Client: A glutamate sits on a strand of the site we are considering, on a cupin type-2 domain-containing protein. The binder is a nanobody, numbered sequentially along its chain.

The target: MFVYNREIPLDDLGGGVQRKILAYSENIMSVEVHFEKGAIGSLHSHPHEQLTYVLSGSFEFTIGDETKIVNAGDVLYKQPNVMHGCVCLEKGVLLDTFTPMRKDFIK

The starting nanobody: QLQLVESGGGLVQAGGSMRLSCAASGSILSVPAGWHRQAPGKQRELVAAIASTSAVYDDSVKGRFTISRDNTKNTVYLQMNSLKVEDTAVYYCARGDPRYPRGALYWGQGTQVTVSS

The predicted pose of the binder on its target:
């Protein structure tokens, strides 16, 4: 399966956050999340294991009780059910990978 | 459901100061929060955002506005100094509620700030 990023429209989530659902199966999902400067990723949790690659920009992330500034090229591991959230410090893009897929994103 | 109450708006002369407050209902500790504004006929724009250790400001307000919080009161503040006529807008507080899934931002009702020349 080939998925061409340029063919996928951004879905506006509000507050300066937009999303592209890329490739997925029942067991894995890849998603881009685009943040304007100052946009907020609300603090939340989910049972899905998650990797986040910072494709561009700069973010202050909170994961559990740790808070760090991360930049392009950095990778975040989010264990199942860990509380996490962020603020975009410089306009940027995150690549989120979930296992299993986020079924709530599709329906 | 999370309720946000903005206060502190009103009429002020250019060059003056004003402090906005955004209190959340319940006992939830506030994490990333922000202030946005919307002038008549304009789109809503970011003014400032605050996280655990960082604050971000729109360039038009940097050096004049300060975002802060008091976690014991579950309240976020926007201190606005050296106000200009172009700062006239409805100011909205935005906050996440950690009890709800990602993507749920809650907005206050808005408070009018009017800066007269």
């Amino acid at each position: 399966m080939f998925v061409y990023n340029r063919e996928i429209p951004l879905d506006d989530l509000g507050g300066g956050v937009q999303r592209k659902i890329l490739a997925y199966s029942e067991n894995i999902m890849s998603v881009e999340v685009h943040f304007e400067k100052g946009a907020i990723g609300s603090l939340h949790s989910h049972p899905h294991e998650q990797l986040t690659y910072v494709l561009s920009g700069s973010f202050e992330f909170t994961i559990g009780d740790e808070t760090k500034i991360v930049n392009a090229g950095d990778v975040l591991y989010k264990q199942p059910n860990v509380m996490h959230g962020c603020v975009c410090l410089e306009k940027g893009v995150l690549l989120d990978t979930f296992t299993p897929m986020r079924k709530d994103f599709i329906k | 459901q999370l309720q946000l109450v903005e206060s502190g708006g009103g009429l002020v002369q250019a060059g003056g100061s004003m402090r906005l407050s955004c209190a959340a209902s319940g006992s939830i500790l506030s994490v990333p929060a922000g202030w946005h504004r919307q002038a008549p006929g304009k789109q809503r724009e970011l003014v400032a955002a605050i996280a655990s250790t960082s604050a971000v400001y729109d360039d038009s307000v940097k050096g004049r506005f300060t975002i802060s919080r008091d976690n014991t009161k579950n309240t976020v503040y926007l201190q606005m100094n050296s106000l200009k006529v172009e700062d006239t807008a409805v100011y909205y507080c935005a906050r996440g509620d950690p009890r709800y899934p990602r993507g749920a931002l809650y907005w206050g009702q808005g408070t009018q700030v009017t800066v007269s020349s």

How is each substitution judged?

Consultant: Each step is compared with the parent sequence, meaning the best design so far. All structures and effects on binding are computed, and none is measured.

Client: What does Leu105Asp do in the binder's CDR3?

Consultant: Computed binding goes down, so Leu105 stays. A hydrophobic side chain becomes a charged one, but neither design settles reliably on the target, so no contact explains the result.

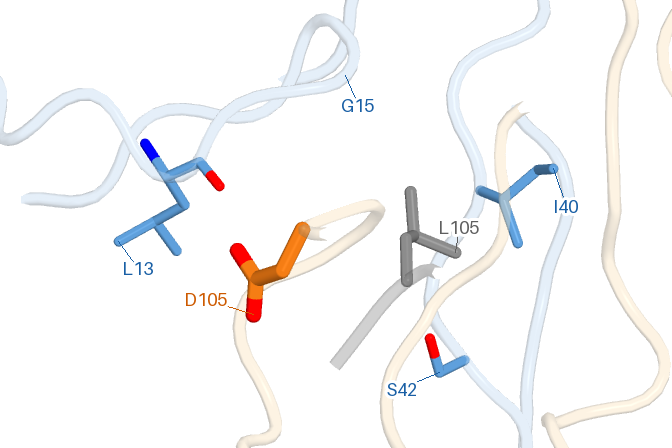
Leu105Asp, with the old side chain in gray, the new one in orange, and target Leu13, Gly15, Ile40 and Ser42 in blue. In every panel, a dashed line is a polar contact in that particular model; the text follows the consensus of the predictions, so the two can differ.

Client: And Val31Tyr in CDR1?

Consultant: Predicted binding is about the same. With an aromatic ring in place of the small branched side chain, the nanobody's placement remains uncertain. The parent sequence keeps valine.

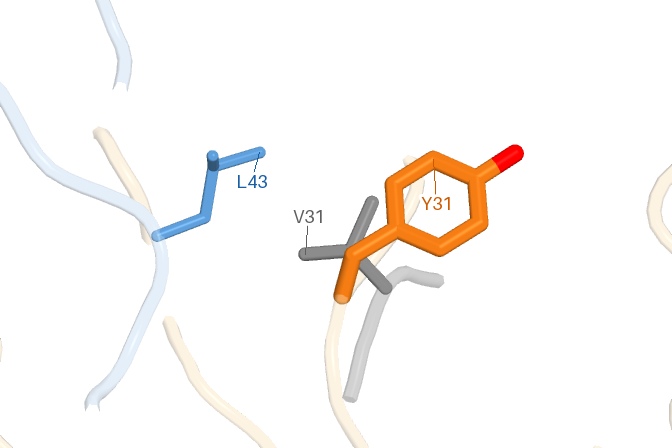
Val31Tyr beside target Leu43.

Client: What about Ala49Gly in CDR2?

Consultant: That is a predicted loss, and alanine stays. Glycine removes a methyl group and loosens the backbone, but without a dependable model of the complex, neither effect can be blamed.

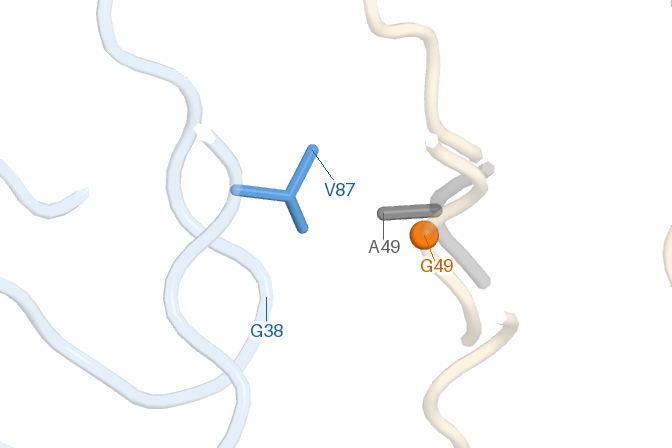
Ala49Gly with target Gly38 and Val87.

Client: How does Ser54Tyr fare in the same loop?

Consultant: It lowers computed binding and is dropped. Tyrosine carries its hydroxyl on a much bulkier side chain, though the binding geometry is too uncertain to say whether size is the cause.

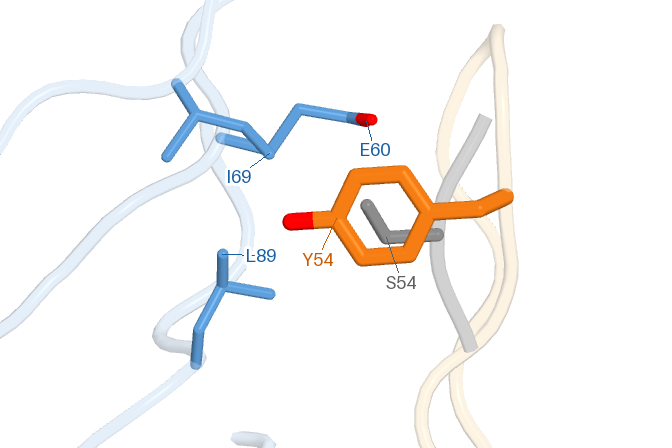
Ser54Tyr with target Glu60, Ile69 and Leu89.

Client: And Val56Leu, also in CDR2?

Consultant: The result is a predicted loss, so valine remains. Leucine is similarly hydrophobic but longer and differently branched. There are no trustworthy contacts to compare.

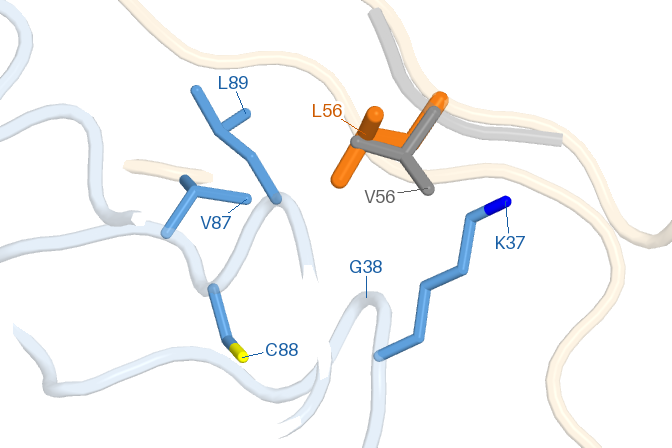
Val56Leu near target Lys37, Val87 and Leu89.

Client: What happens with Ser52Thr in CDR2?

Consultant: Computed binding goes up, and Thr52 enters the parent sequence. The nanobody now takes a defined position, in which Thr52 makes a backbone hydrogen bond with the target's strand glutamate, Glu60, and rests against target Thr67. Threonine keeps the hydroxyl and adds a methyl group, which may both fill space and steady the loop.

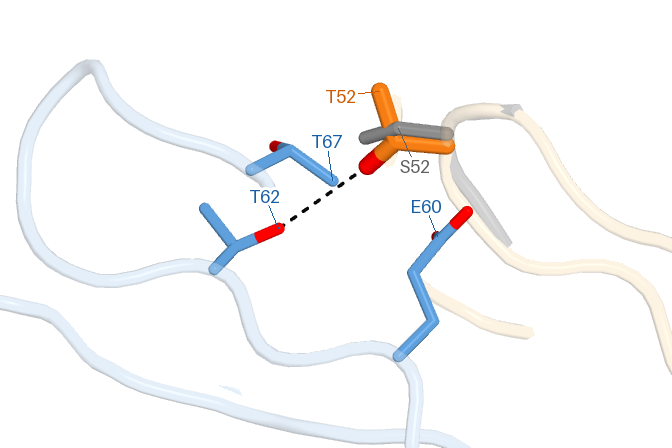
Ser52Thr with target Glu60, Thr62 and Thr67.

Client: What does Arg102Tyr do in CDR3?

Consultant: It brings a predicted gain and is carried forward. The binder's arginine lies against target Asp104 and forms a salt bridge with it. Tyrosine instead sits among target Leu13, Val17, Val33, Phe35 and Gly41, a largely hydrophobic patch where burying a ring plausibly outweighs the lost charge pair.

The surrounding contacts shift too. Binder Asp97 and Pro101 gain backbone hydrogen bonds with target Ser42, and Pro101 meets target His44. Meanwhile binder Gly103 loses its bond to Ser42, and binder Leu105 and Trp107 leave target Ile40 and Gly15, respectively.

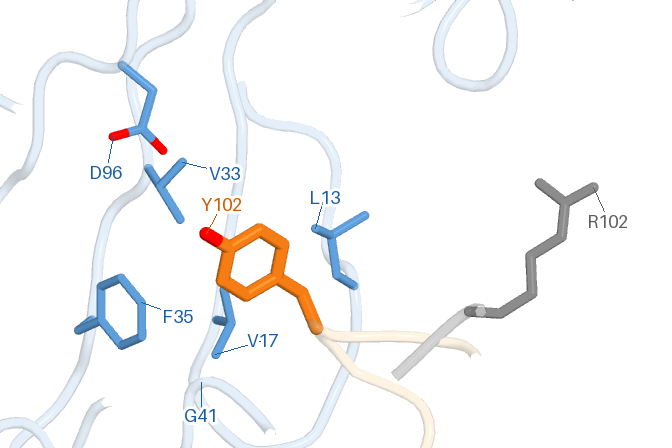
Arg102Tyr, with the old binder overlaid on the new pose, among target Leu13, Val17, Val33, Phe35, Gly41 and Asp96.

Client: And Ser30Asn in CDR1?

Consultant: Computed binding is essentially unchanged, so serine stays. Neither residue holds a lasting contact with the target. Elsewhere, binder Tyr100 gains a backbone hydrogen bond to target Ser42, binder Leu105 returns to target Ile40, and binder Tyr102 trades its contact with target Gly41 for a hydrogen bond to target Asp96, all without a clear net benefit.

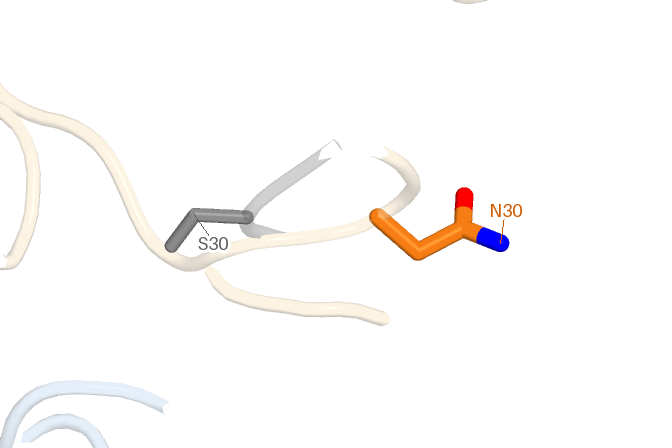
Ser30Asn, with the old binder overlaid on the new pose and no target residue near enough to draw.

Client: How about Pro98Ile in CDR3?

Consultant: Computed binding goes down, and proline is retained. Proline only grazes target Ser42, Leu43 and His44, whereas isoleucine presses against Leu43, and binder Leu105 gains contact with target Ile40. However, binder Pro101 loses its backbone bond with Ser42, and binder Tyr102 leaves target Val17. The proline ring may hold the loop in a shape that serves those neighbours.

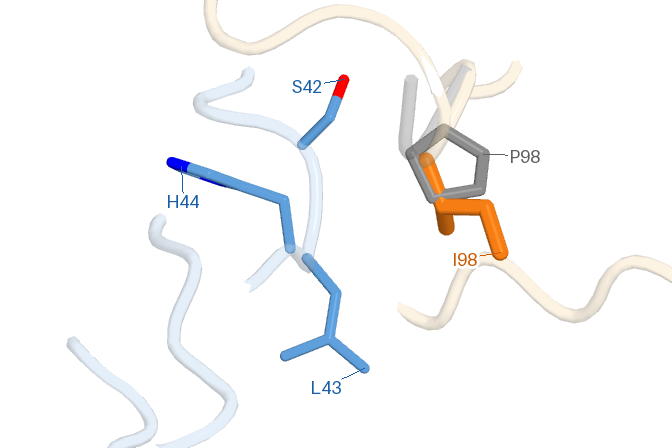
Pro98Ile with target Ser42, Leu43 and His44.

Client: What comes of Ala51Gly in CDR2?

Consultant: This step is a predicted gain, and Gly51 joins the parent sequence. Alanine sits against target Glu60 and Val87, while glycine hardly reaches them. Binder Tyr102 also gains the hydrogen bond to target Asp96 and leaves target Gly41, but the same exchange accompanies Ser30Asn without benefit. Glycine may let CDR2 settle more comfortably against the strands, though the contacts do not establish that.

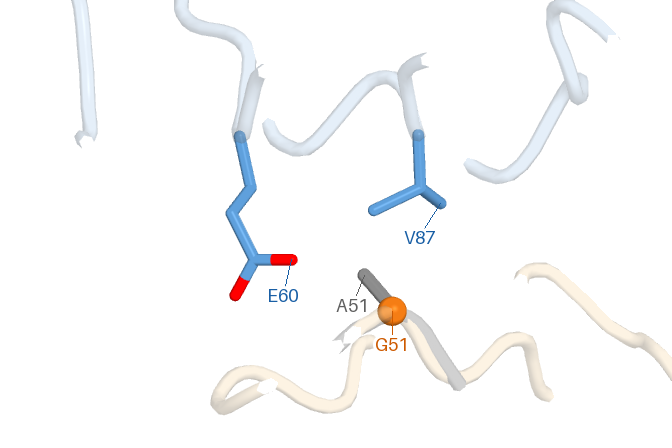
Ala51Gly beside target Glu60 and Val87.

Client: What does Ser30Asn do in this parent sequence?

Consultant: Once again, predicted binding holds level. Neither side chain engages the target steadily from this CDR1 position, and Ser30 remains.

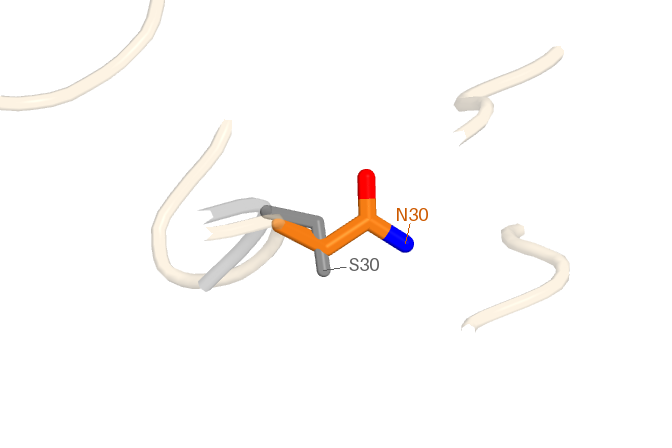
Ser30Asn, with no target residue close enough to show.

Client: And Pro101Gln in CDR3?

Consultant: There is no clear predicted change, so proline stays. Both residues make the backbone-to-backbone hydrogen bond with target Ser42 and lie against target His44. Glutamine adds hydrogen bonds to the target's His44 and Arg102, plus contact with its Phe98. The cost of ordering a flexible polar side chain and stripping away its water may cancel these additions.

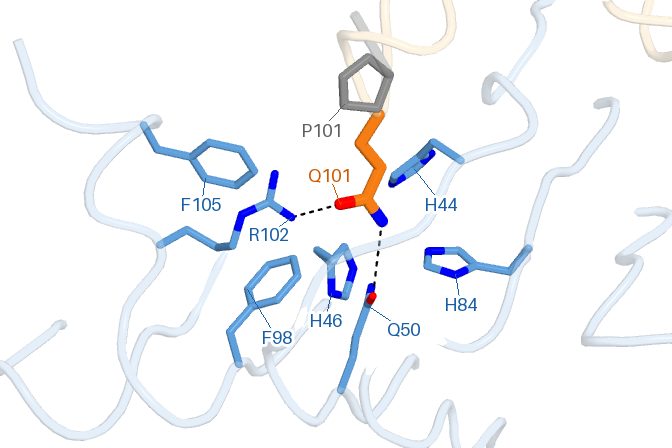
Pro101Gln near target His44, Phe98, Arg102 and Phe105.

Client: How does Pro32Leu fare in CDR1?

Consultant: It gives a predicted loss and is set aside. Leucine keeps proline's contact with target Ile40 and also reaches target Cys86. The extra contact does not explain a loss, but the larger side chain may fit awkwardly against these strands.

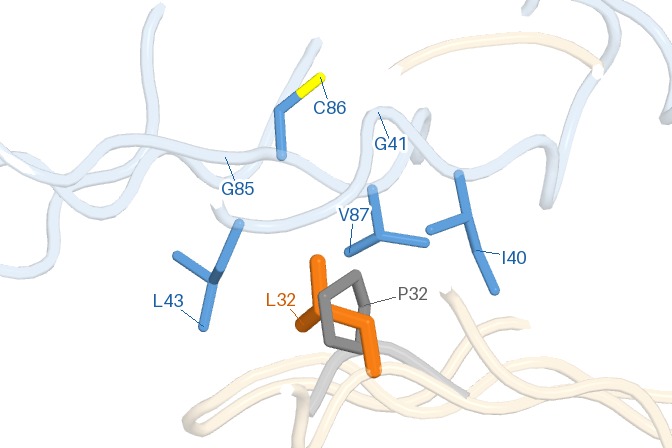
Pro32Leu near target Ile40, Cys86 and Val87.

Client: What about Pro98Ala in CDR3?

Consultant: Computed binding falls, so Pro98 stays. Like proline, alanine only brushes the target loop around Leu43 and His44. Binder Tyr102, however, loses its hydrogen bond to target Asp96 and returns to target Gly41. Since both larger and smaller replacements fare worse, proline probably contributes through loop shape.

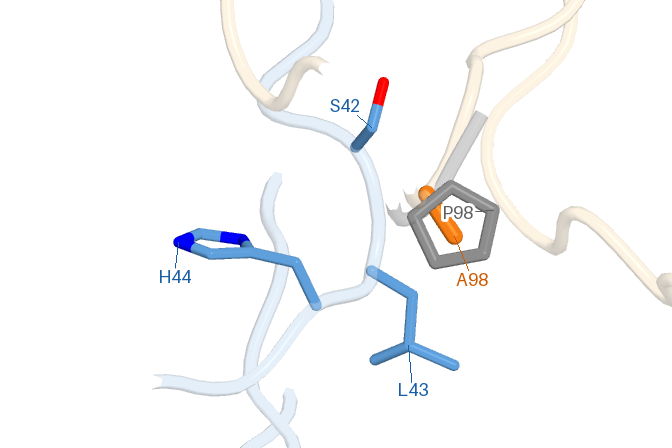
Pro98Ala with target Ser42, Leu43 and His44.

Client: And Ala33Met in CDR1?

Consultant: Computed binding goes up, and the parent sequence takes Met33. Both alanine and methionine make only glancing contact with target Ile40. The differences lie elsewhere: binder Pro32 now meets target Cys86, and binder Tyr100 gains a backbone hydrogen bond to target Ser42. This suggests an indirect effect, perhaps through support of the binder's own loops.

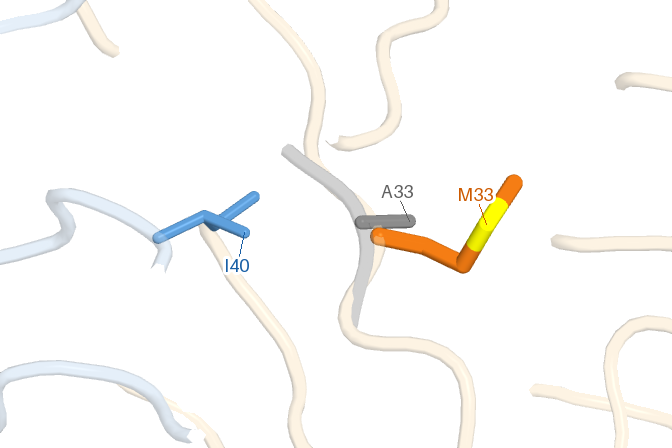
Ala33Met beside target Ile40.

Client: What does Pro32Phe do next door?

Consultant: It causes a large predicted loss and is not kept. Proline rests on target Ile40 and Cys86, and phenylalanine extends that contact to target Gly85 and Val87. Yet binder Thr52 loses its contact with target Thr67 and the hydrogen bond it makes to target Thr62 in the parent sequence. Binder Tyr100 also loses its bond to target Ser42. The bulky ring seems to wedge the other loops away from their partners.

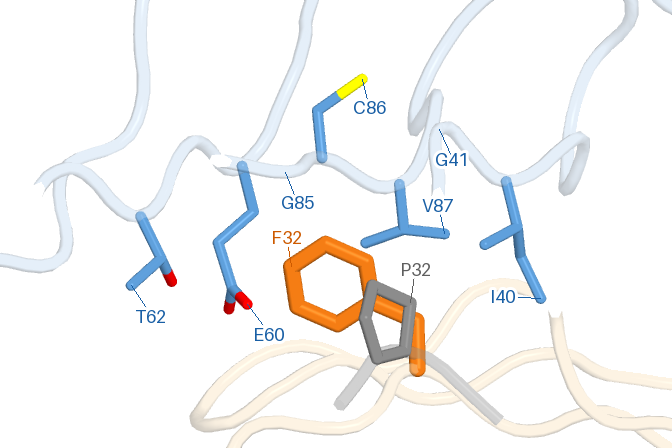
Pro32Phe with target Ile40, Thr62, Gly85, Cys86 and Val87.

Client: How about Thr52Asn in CDR2?

Consultant: Computed binding scarcely moves, and threonine stays. Asparagine preserves the backbone bond to target Glu60 and the contact with target Thr67, while the other hydrogen bond switches from target Thr62 to Thr67. Threonine's methyl group therefore seems dispensable, and a compact polar side chain somewhat larger than serine may be enough.

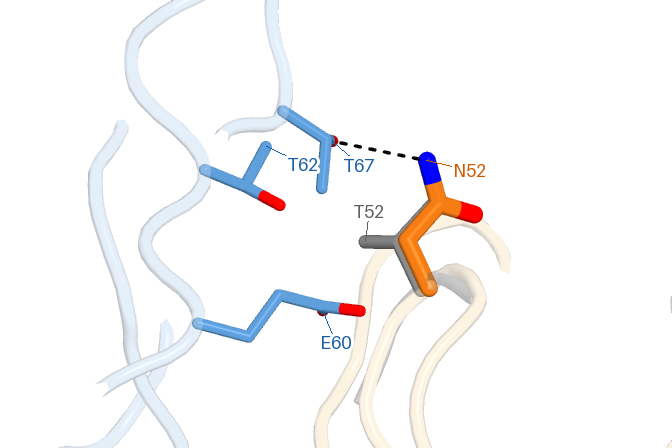
Thr52Asn with target Glu60, Thr62 and Thr67.

Client: And Ser54Pro in that loop?

Consultant: Computed binding goes down sharply, so serine remains. Ser54 bonds to target Glu60 through both backbone and side chain, and nestles against Glu60 and target Leu89. With proline, the nanobody no longer has a reliable placement. Proline lacks both a hydroxyl and a backbone NH, so it probably cannot satisfy the glutamate. Together with Ser54Tyr, this points to a need for a small hydrogen bond donor.

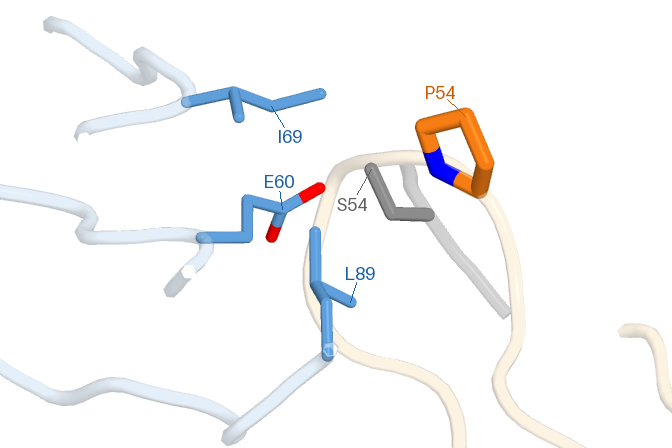
Ser54Pro, overlaid on the earlier design's pose, with target Glu60, Ile69 and Leu89.

Client: What happens with Pro32Gly in CDR1?

Consultant: Predicted binding is about even, and the parent sequence keeps proline. Glycine gives up the close contacts with target Ile40 and Cys86 and merely skims Ile40 and target Val87. As leucine and phenylalanine both fare worse, avoiding bulk here appears to matter more than making contact.

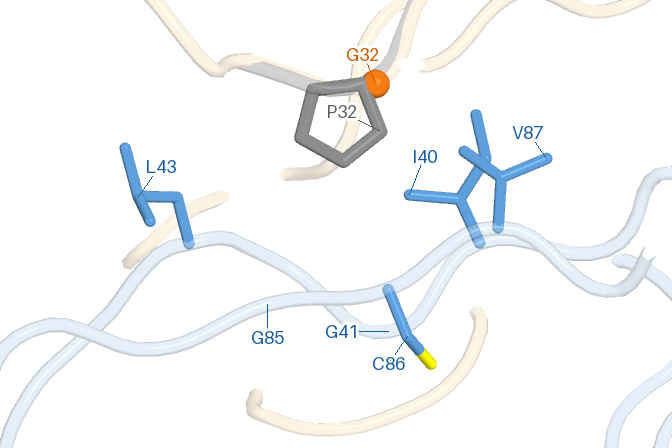
Pro32Gly near target Ile40, Cys86 and Val87.

Client: Which design ranks highest overall?

Consultant: The one carrying Ala33Met, Ala51Gly, Ser52Thr and Arg102Tyr, which shows a large predicted gain over the start and a confidently modelled interface.

Its sequence: QLQLVESGGGLVQAGGSMRLSCAASGSILSVPMGWHRQAPGKQRELVAAIGTTSAVYDDSVKGRFTISRDNTKNTVYLQMNSLKVEDTAVYYCARGDPRYPYGALYWGQGTQVTVSS

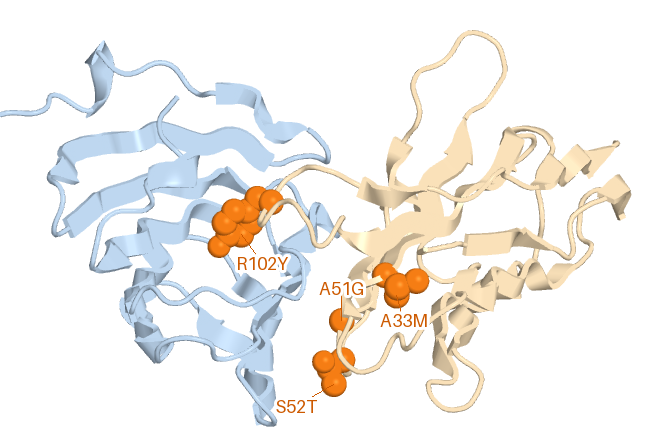
The whole final complex, with the target pale blue, the binder pale orange and the side chains that differ from the start as orange spheres.

Client: So what does this target want from a binder?

Consultant: The predictions favor compact polar residues around target Glu60, which hydrogen bonds with binder Thr52, Thr53 and Ser54. Threonine or asparagine suits position 52, serine suits 54, and glycine is preferred to alanine at 51. Nearby, target Lys37 contacts binder Val56, forms a backbone hydrogen bond with binder Tyr57 and makes a salt bridge with framework Asp59, while binder Leu46 and Ala49 cover target Gly38.

In CDR3, they favor tyrosine at 102, with its ring against target Leu13, Val17, Val33 and Phe35 and a hydrogen bond to target Asp96. Binder Asp97, Tyr100 and Pro101 hold target Ser42 through backbone hydrogen bonds, and binder Leu105 lies on target Gly15. The binder's Pro98 and, in CDR1, Met33 are preferred despite little direct contact, probably as structural support.

On the binder, the predictions argue against bulk at 32, tyrosine or proline at 54, isoleucine or alanine at 98, and, on evidence with no reliable structure behind it, Asp105, Gly49 and Leu56. Added contacts alone are a poor guide: the favored designs keep the hydrogen bonds at target Glu60 and Ser42 and the tyrosine in its hydrophobic patch.